Client: The target is the DNA repair protein RecO from Bacillota: MGLYTTEAVVVGYRDLGEADRILTLFSPERGKIHAVARGVRRPRSPLMAGTQLFSYSKFLLVEGRNLDSISQCELKESFFRIREDLDRMAYGSYFAELLRISTRESEKSEELFRFFMKVLYLLQVWEDLEFMARIFELKLMALQGYTPQLSHCVNCRNDELKEIRFSHALGGILCEKCRGSDEKSVVISRAVLMMMRRMLKGKFEDLAKLKVEDGVKEELKAVLTGFVLHHMERKPRTLRFLDDIAKISHK

The starting design is this minibinder: DEIEEVFNMSDEEIRDEKNLEALYKMLELLYEKLKELLKTGGSEDEVDKAMDKAMVVYSRILEVIKNN

Here is the predicted structure of the unmutated complex.
Amino acid sequence: MGLYTTEAVVVGYRDLGEADRILTLFSPERGKIHAVARGVRRPRSPLMAGTQLFSYSKFLLVEGRNLDSISQCELKESFFRIREDLDRMAYGSYFAELLRISTRESEKSEELFRFFMKVLYLLQVWEDLEFMARIFELKLMALQGYTPQLSHCVNCRNDELKEIRFSHALGGILCEKCRGSDEKSVVISRAVLMMMRRMLKGKFEDLAKLKVEDGVKEELKAVLTGFVLHHMERKPRTLRFLDDIAKISHK
Amino acid sequence: DEIEEVFNMSDEEIRDEKNLEALYKMLELLYEKLKELLKTGGSEDEVDKAMDKAMVVYSRILEVIKNN
Repeated sequence: MGLYTTEAVVVGYRDLGEADRILTLFSPERGKIHAVARGVRRPRSPLMAGTQLFSYSKFLLVEGRNLDSISQCELKESFFRIREDLDRMAYGSYFAELLRISTRESEKSEELFRFFMKVLYLLQVWEDLEFMARIFELKLMALQGYTPQLSHCVNCRNDELKEIRFSHALGGILCEKCRGSDEKSVVISRAVLMMMRRMLKGKFEDLAKLKVEDGVKEELKAVLTGFVLHHMERKPRTLRFLDDIAKISHK
Repeated sequence: DEIEEVFNMSDEEIRDEKNLEALYKMLELLYEKLKELLKTGGSEDEVDKAMDKAMVVYSRILEVIKNN
């Protein structure tokens, strides 16, 4: 067992007893880390600032068998504006949960880390959070090796589709003739297909300018959240909270 | 304008600032710059620059607080 340092972002936590927390950290060098922050819930804890959800900190850790211990932390970025807005907090929690569920223990990924950090920065200022969530879902799935086939039928490779279906199980579009390859595939509009192609290739900066109609966002949610749920080991707990927030936002 | 002044400020100039009120103002202006860039179609380089500068300003705020 040894001491080590790493920079990491806090992507989850749960309370432990009356004074402690178990954190889930995501490190570019070490991947997902589970660590106890002892006494962090006590007033004036020196670990408090650097161990909040979404905080990006430099951690001094003591290695454990299954659970590391945080010895020290130095806060580098708090992403404070996320926590000041209920909607942004809800979406941020959803993004962090998807990251936790979709990553394996010890699997490092600097690309995934940079992606998530950029998402946290943009989440503080992004206007259309529902569309941002669809971008996050698609880009995360692509980064995790589940890039959907959007150029041609995933079964027969036909690229001239009259009726376009999306198969969560096969990870791509299906033509009507190949419907039998996945009877659970769903019909999607051409507008949604074209938007998904644009989202997959596009940078956040280019996508931020788009004005996306509510109907297209509803279809995107059905397709992309369904795609995520099909491939996740378990259903995200935060998804229900997001649905509740969406009802309030429709007022 | 104030936003462009902060956006074009060097990291060294930011790290020399000791006034917390000024640093908090710089941070606010950089987030306004990010909003503008996303709304008007700024380049990836400009967005990344604004993000990097915001981190430098935030780190400086933490240093000033810690040393006072």

Consultant: All structures and outcomes here come from computer prediction, and none is confirmed by experiment.

Client: The first variant puts Y31→L + K35→N + E44→N into the binder. How does it do?

Consultant: It is expected to hurt, so the starting design remains the running best. The binder's Y31 lies against the target's R81, Q124 and V125, hydrogen bonding to Q124. Its K35 also rests on V125, and its E44 forms salt bridges with the target's K118 and K203. The variant has no reliable placement on the target. Losing the charge at 44 may matter, but the swaps cannot be separated.

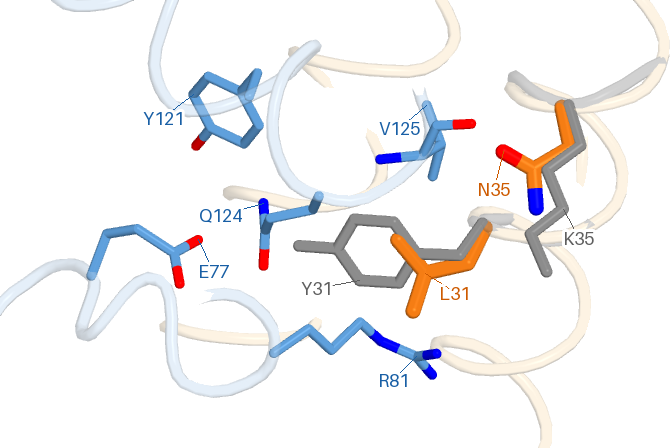
Y31→L + K35→N overlaid on the earlier design's pose near target R81, Q124 and V125, with old side chains gray, new ones orange and target residues blue. The close-ups each come from a single predicted structure, whose polar contacts are dashed; the text goes by what most predictions agree on, which may be fewer bonds.

Client: What about T40→W + V47→R + Y58→S?

Consultant: That is also expected to hurt. The binder's T40 has no consistent contact, V47 meets the target's E205, and Y58 covers the target's L75 through S78, hydrogen bonding to S78. Arginine might seem a natural partner for E205, but the prediction cannot settle on a bound arrangement, so the cause stays open.

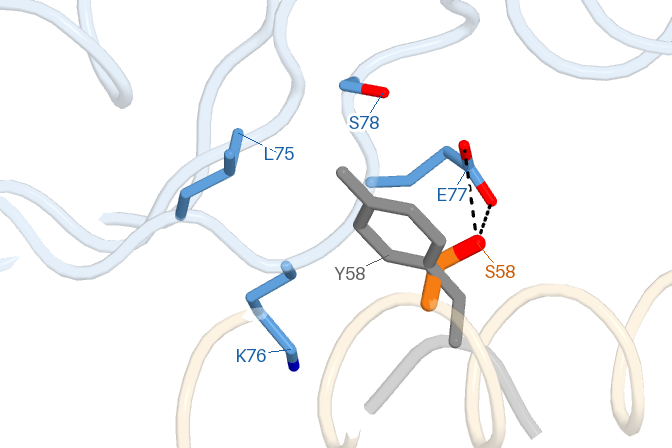
Y58→S beside target L75, K76, E77 and S78.

Client: And M51→I + Y58→Q?

Consultant: This pair is expected to help greatly and becomes the running best. At 51, isoleucine keeps methionine's contact with the target's Y121 but leaves K118. At 58, glutamine retains only the target's E77, and the binder's M55 also loses the target's Y56. A stiffer side chain at 51 or a slimmer one at 58 may seat the helix better, but the contacts themselves do not explain the gain.

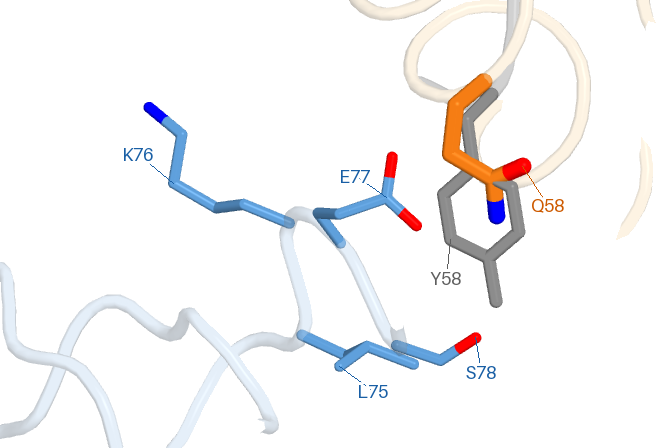
Y58→Q with target L75, K76, E77 and S78.

Client: What does A54→I do alone?

Consultant: It is expected to help a great deal, and it carries forward. Alanine makes no regular contact, while isoleucine just reaches the target's E77 and Y121. The larger nonpolar side chain plausibly fills a gap beside the tyrosine ring, though the contact is light for so large an effect.

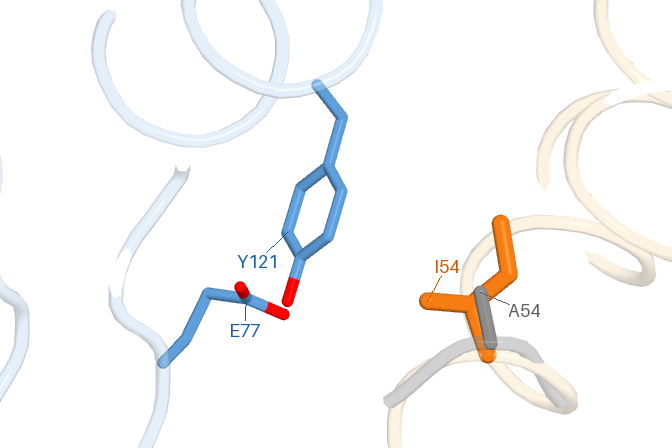
A54→I near target E77 and Y121.

Client: How about Y31→P + E44→V + M55→W?

Consultant: Expect it to hurt badly. The swaps replace the binder's ring against target R81, Q124 and V125, its acid beside K118 and K203, and its methionine against Y121. No dependable complex emerges. Proline within a helix can disrupt the backbone, but lost charge or added bulk could also be responsible.

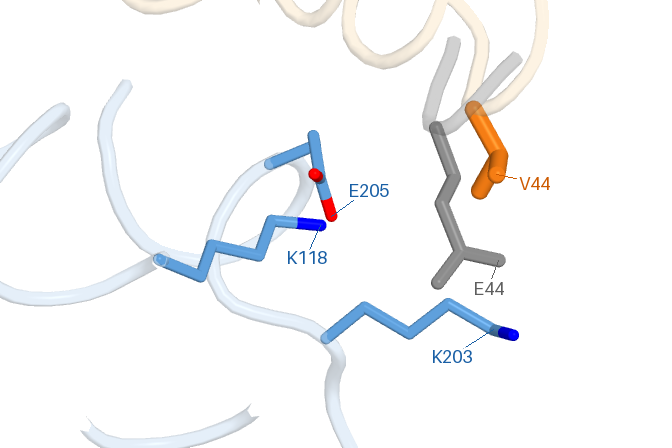
E44→V overlaid on the earlier design's pose, with target K118, K203 and E205.

Client: Next is Y31→R + G41→A + E44→K.

Consultant: This too is expected to hurt severely. The binder's G41 sits in a loop, grazing the target's E205 and K209. The other swaps put positive charges where Y31 meets the target's R81 and where E44 pairs with its K118 and K203. Repulsion is a reasonable guess, although the variant's position is too uncertain to show new contacts.

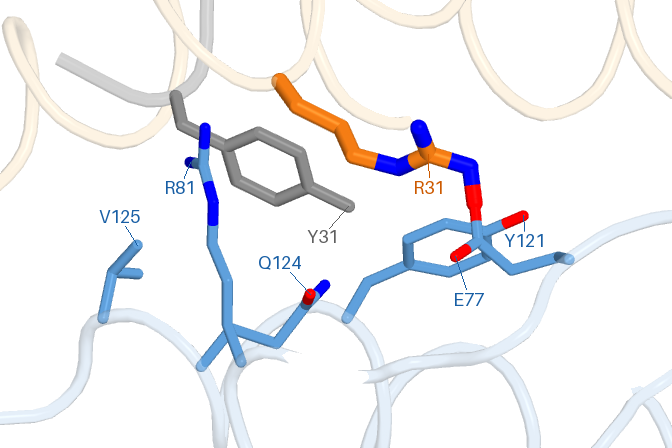
Y31→R near target R81, Q124 and V125.

Client: What happens with I51→S + M55→F?

Consultant: It is expected to hurt considerably. Both original residues lean on the target's Y121, and after the swaps the binder has no trustworthy docking position. Serine may leave too little nonpolar surface against that ring, but phenylalanine's part is unknown.

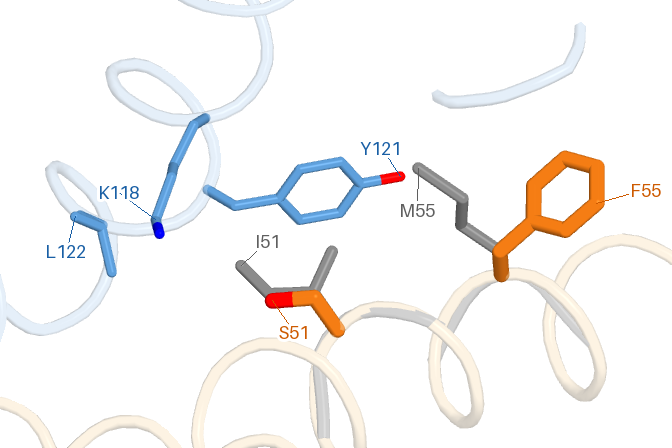
I51→S + M55→F overlaid on the earlier design's pose, by target K118, Y121 and L122.

Client: And V47→K + D48→S?

Consultant: Again, it is expected to hurt a lot. The binder's V47 touches the target's E205, and D48 forms a salt bridge with the target's K118. Removing that acid while adding a lysine may suit this lysine-rich patch poorly. With no convincing pose, that remains an inference.

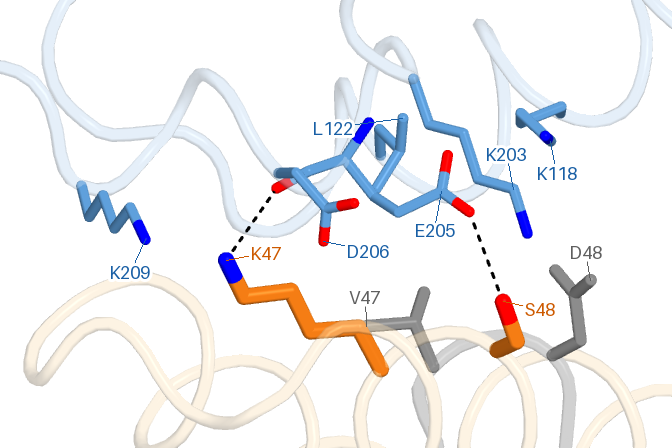
V47→K + D48→S among target K118, K203 and E205.

Client: What of E28→D + V47→S?

Consultant: These swaps are expected to help, giving a new running best. By this stage E28 only brushes the target's R81, whereas the shorter aspartate forms a salt bridge with it. Serine keeps valine's contact with the target's E205 and adds a hydrogen bond from its hydroxyl. The binder's L34 also gains the target's L122, and L38 gains E205. Either new polar pairing could contribute.

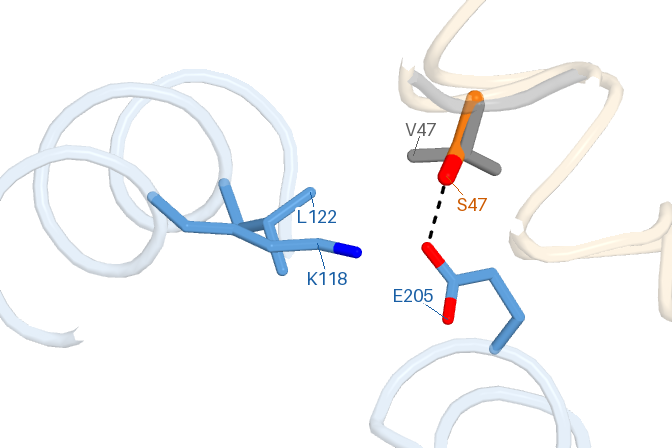
V47→S with target K118, L122 and E205.

Client: Suppose the swaps are Y31→F + K35→S + G41→D.

Consultant: They are expected to hurt. Phenylalanine stays against the target's R81 and Q124 but loses V125 and the hydrogen bond. Serine still meets V125, and aspartate only skims the target's K209. The binder's K39 gains the target's E127, and the backbone at 40 and 42 hydrogen bonds to K209. Those additions apparently fail to compensate, though no single swap can be blamed.

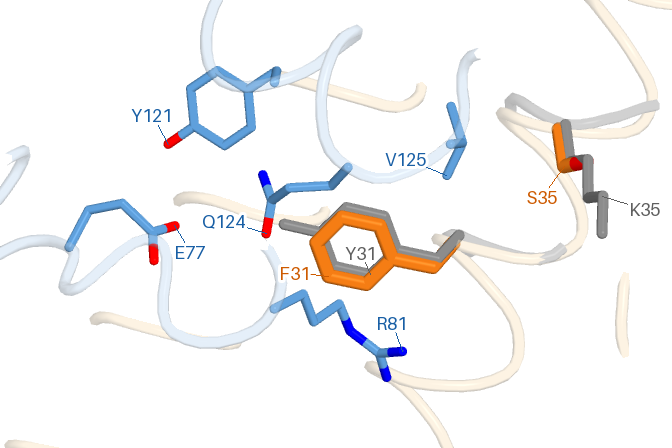
Y31→F + K35→S beside target R81, Q124 and V125.

Client: How does L27→G + M55→Y + S59→Q fare?

Consultant: It is expected to help, and all three swaps join the running best. Position 27 stays at the fringe of the target's R81. Tyrosine at 55 trades the target's Y121 for Y56 and K76, while glutamine at 59 reaches K76's backbone with a hydrogen bond that serine does not make. A closer fit along this target strand may explain the gain.

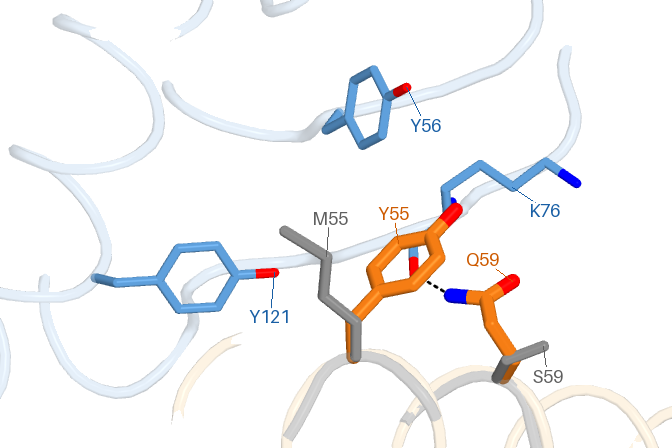
M55→Y + S59→Q with target Y56, K76 and Y121.

Client: What about D28→Q + E44→P + S47→W?

Consultant: That combination is expected to hurt heavily. Position 28 loses its salt bridge to the target's R81, and 44 loses those to K118 and K203. Tryptophan lies against the target's L122 and E205 but lacks serine's hydrogen bond. Even the binder's unchanged D48 parts from K118. The combined loss of charge pairing is a likely cause.

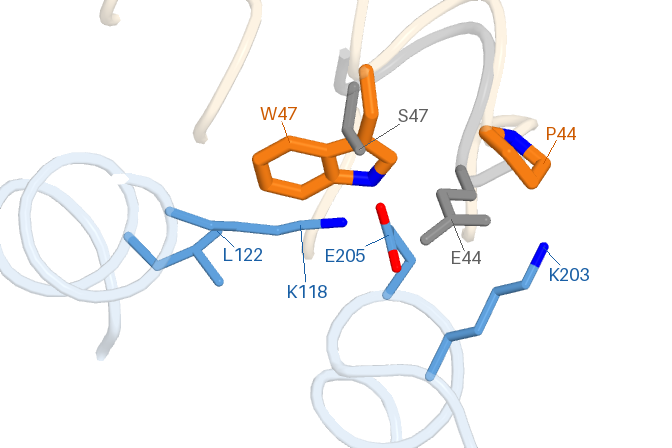
E44→P + S47→W near target K118, L122, K203 and E205.

Client: And Y31→Q + Q59→D?

Consultant: It is expected to hurt substantially. Glutamine at 31 keeps the target's R81 and V125 but loses Q124. Aspartate at 59, shorter and unable to donate a side-chain hydrogen bond, loses the target's K76. The binder's K35 and K39 pick up the target's E127, which seemingly cannot offset these losses.

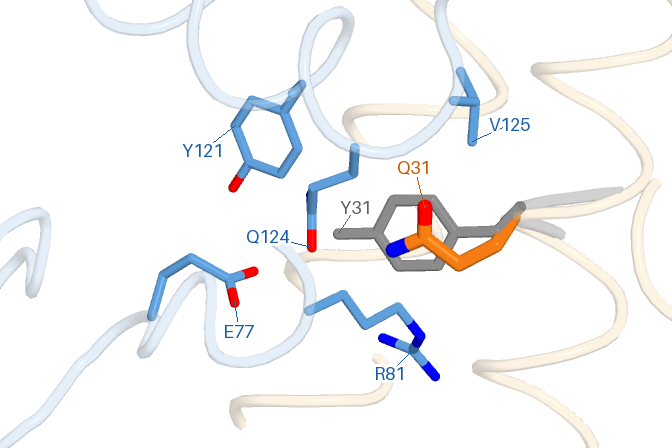
Y31→Q by target R81, Q124 and V125.

Client: What does G27→P do?

Consultant: It is expected to make little difference, so glycine stays. Either residue makes only glancing contact with the target's R81. The binder's Y55 loses the target's K76 and L62 loses L75, suggesting that those contacts are individually dispensable.

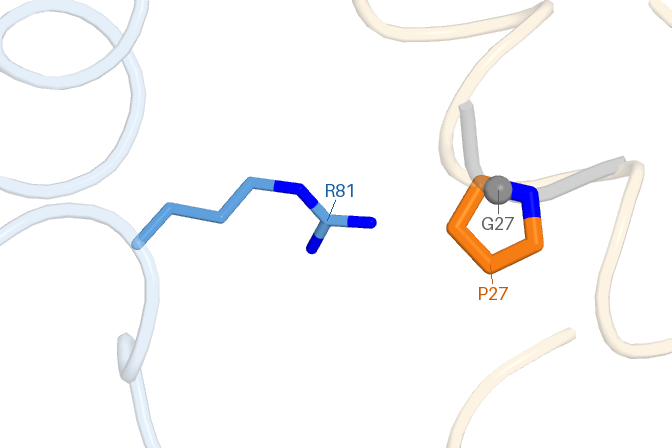
G27→P next to target R81.

Client: Then L38→I + I51→Q?

Consultant: This is expected to hurt sharply. Leucine at 38 nestles among the target's L122, W126, E205 and A208. Isoleucine, branching nearer the backbone, gains V125 but loses E205 and A208. Glutamine at 51 still meets the target's Y121, now with a polar group. The binder's L34 also leaves L122, and Y31's hydrogen bond shifts to Q124's backbone. A poorer nonpolar fit at either swapped site could be responsible.

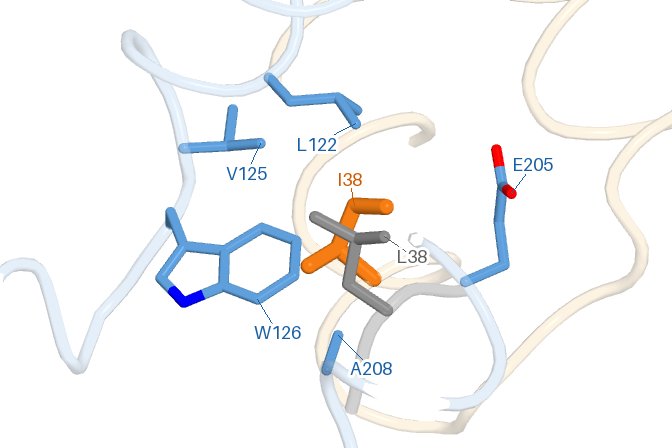
L38→I among target L122, V125, W126, E205 and A208.

Client: How about Y31→I by itself?

Consultant: It is expected to be about neutral, and tyrosine is retained. Isoleucine covers the same target residues, R81, Q124 and V125, without the hydrogen bond. This suggests that covering the patch matters more than the hydroxyl or the aromatic ring.

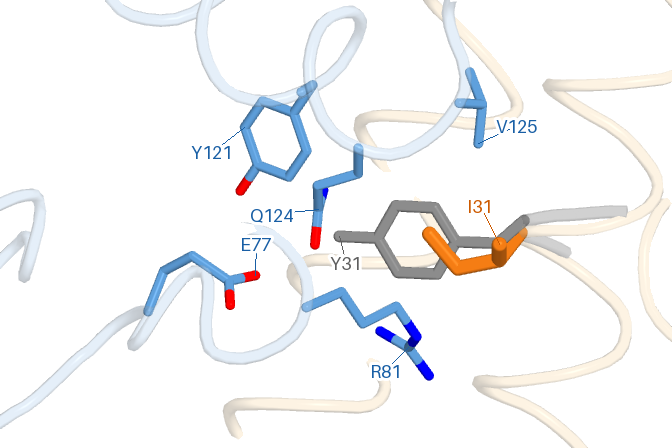
Y31→I against target R81, Q124 and V125.

Client: What comes of L38→F + Q59→R?

Consultant: The pair is expected to hurt. Phenylalanine keeps leucine's partners and adds the target's F204. Arginine forms a salt bridge with the target's E74 and moves the backbone hydrogen bond to L75, but sits near positively charged K76. The binder's K39 gains a salt bridge to the target's E127, while Y31 loses V125. Crowding or repulsion may outweigh the added contacts.

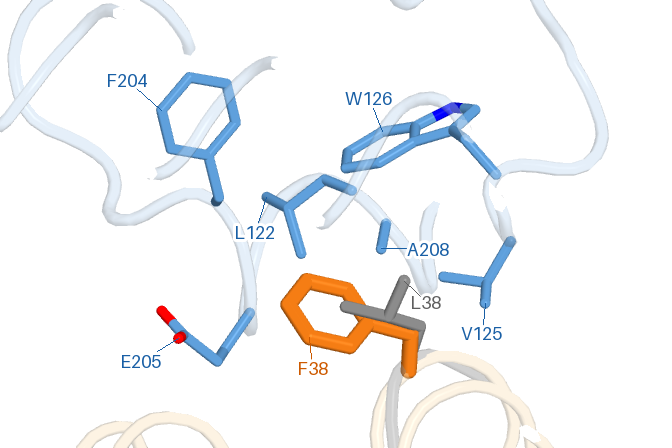
L38→F with target L122, W126, F204, E205 and A208.

Client: And E44→Y + I54→V + Q58→R?

Consultant: It is expected to hurt a great deal. Tyrosine still touches the target's K203 and E205 but cannot form glutamate's salt bridges. Valine hardly reaches the target's Y121, which isoleucine by now contacts firmly. Arginine keeps the target's E77, and the binder's K35 loses V125. Lost charge pairing and a looser fit at 54 are both plausible causes.

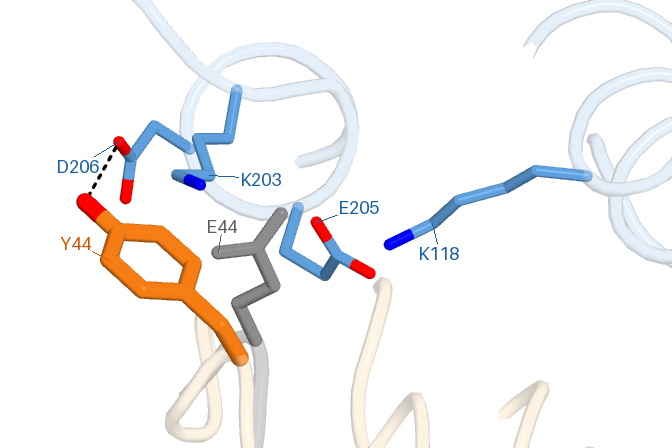
E44→Y near target K118, K203, E205 and D206.

Client: Which design comes out on top?

Consultant: The one carrying L27→G + E28→D + V47→S + M51→I + A54→I + M55→Y + Y58→Q + S59→Q. It is predicted to bind much better than the starting design, with a confidently modelled interface.

Its sequence is: DEIEEVFNMSDEEIRDEKNLEALYKMGDLLYEKLKELLKTGGSEDESDKAIDKIYVVQQRILEVIKNN

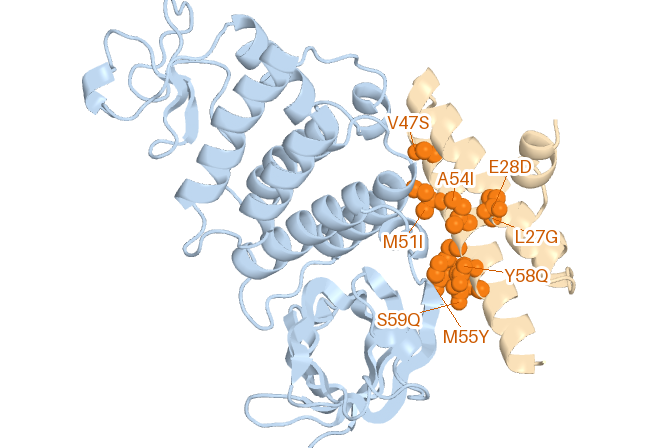
The whole final complex, with the target pale blue, the binder pale orange and side chains that differ from the start as orange spheres.

Client: So what does this target want from a binder?

Consultant: The predictions favor two helices presenting nonpolar side chains to the target's Y121, L122 and V125. Isoleucine at binder position 54 has the clearest support, with isoleucine at 51 beside it, leucines at 34 and 38, and tyrosine or isoleucine at 31.

Around that core, they favor binder acids at 28, 44 and 48 facing the target's R81, K118 and K203, and a small hydrogen-bond donor at 47 for E205. Tyrosine at 55 and glutamines at 58 and 59 suit the target's K76 and E77 region.

They argue against removing the acids at 44 and 48, putting polar residues at 51 or long, bulky ones at 47, and reshaping L38. Those warnings come from combined swaps, so each is tentative, and extra contacts alone do not ensure better predicted binding.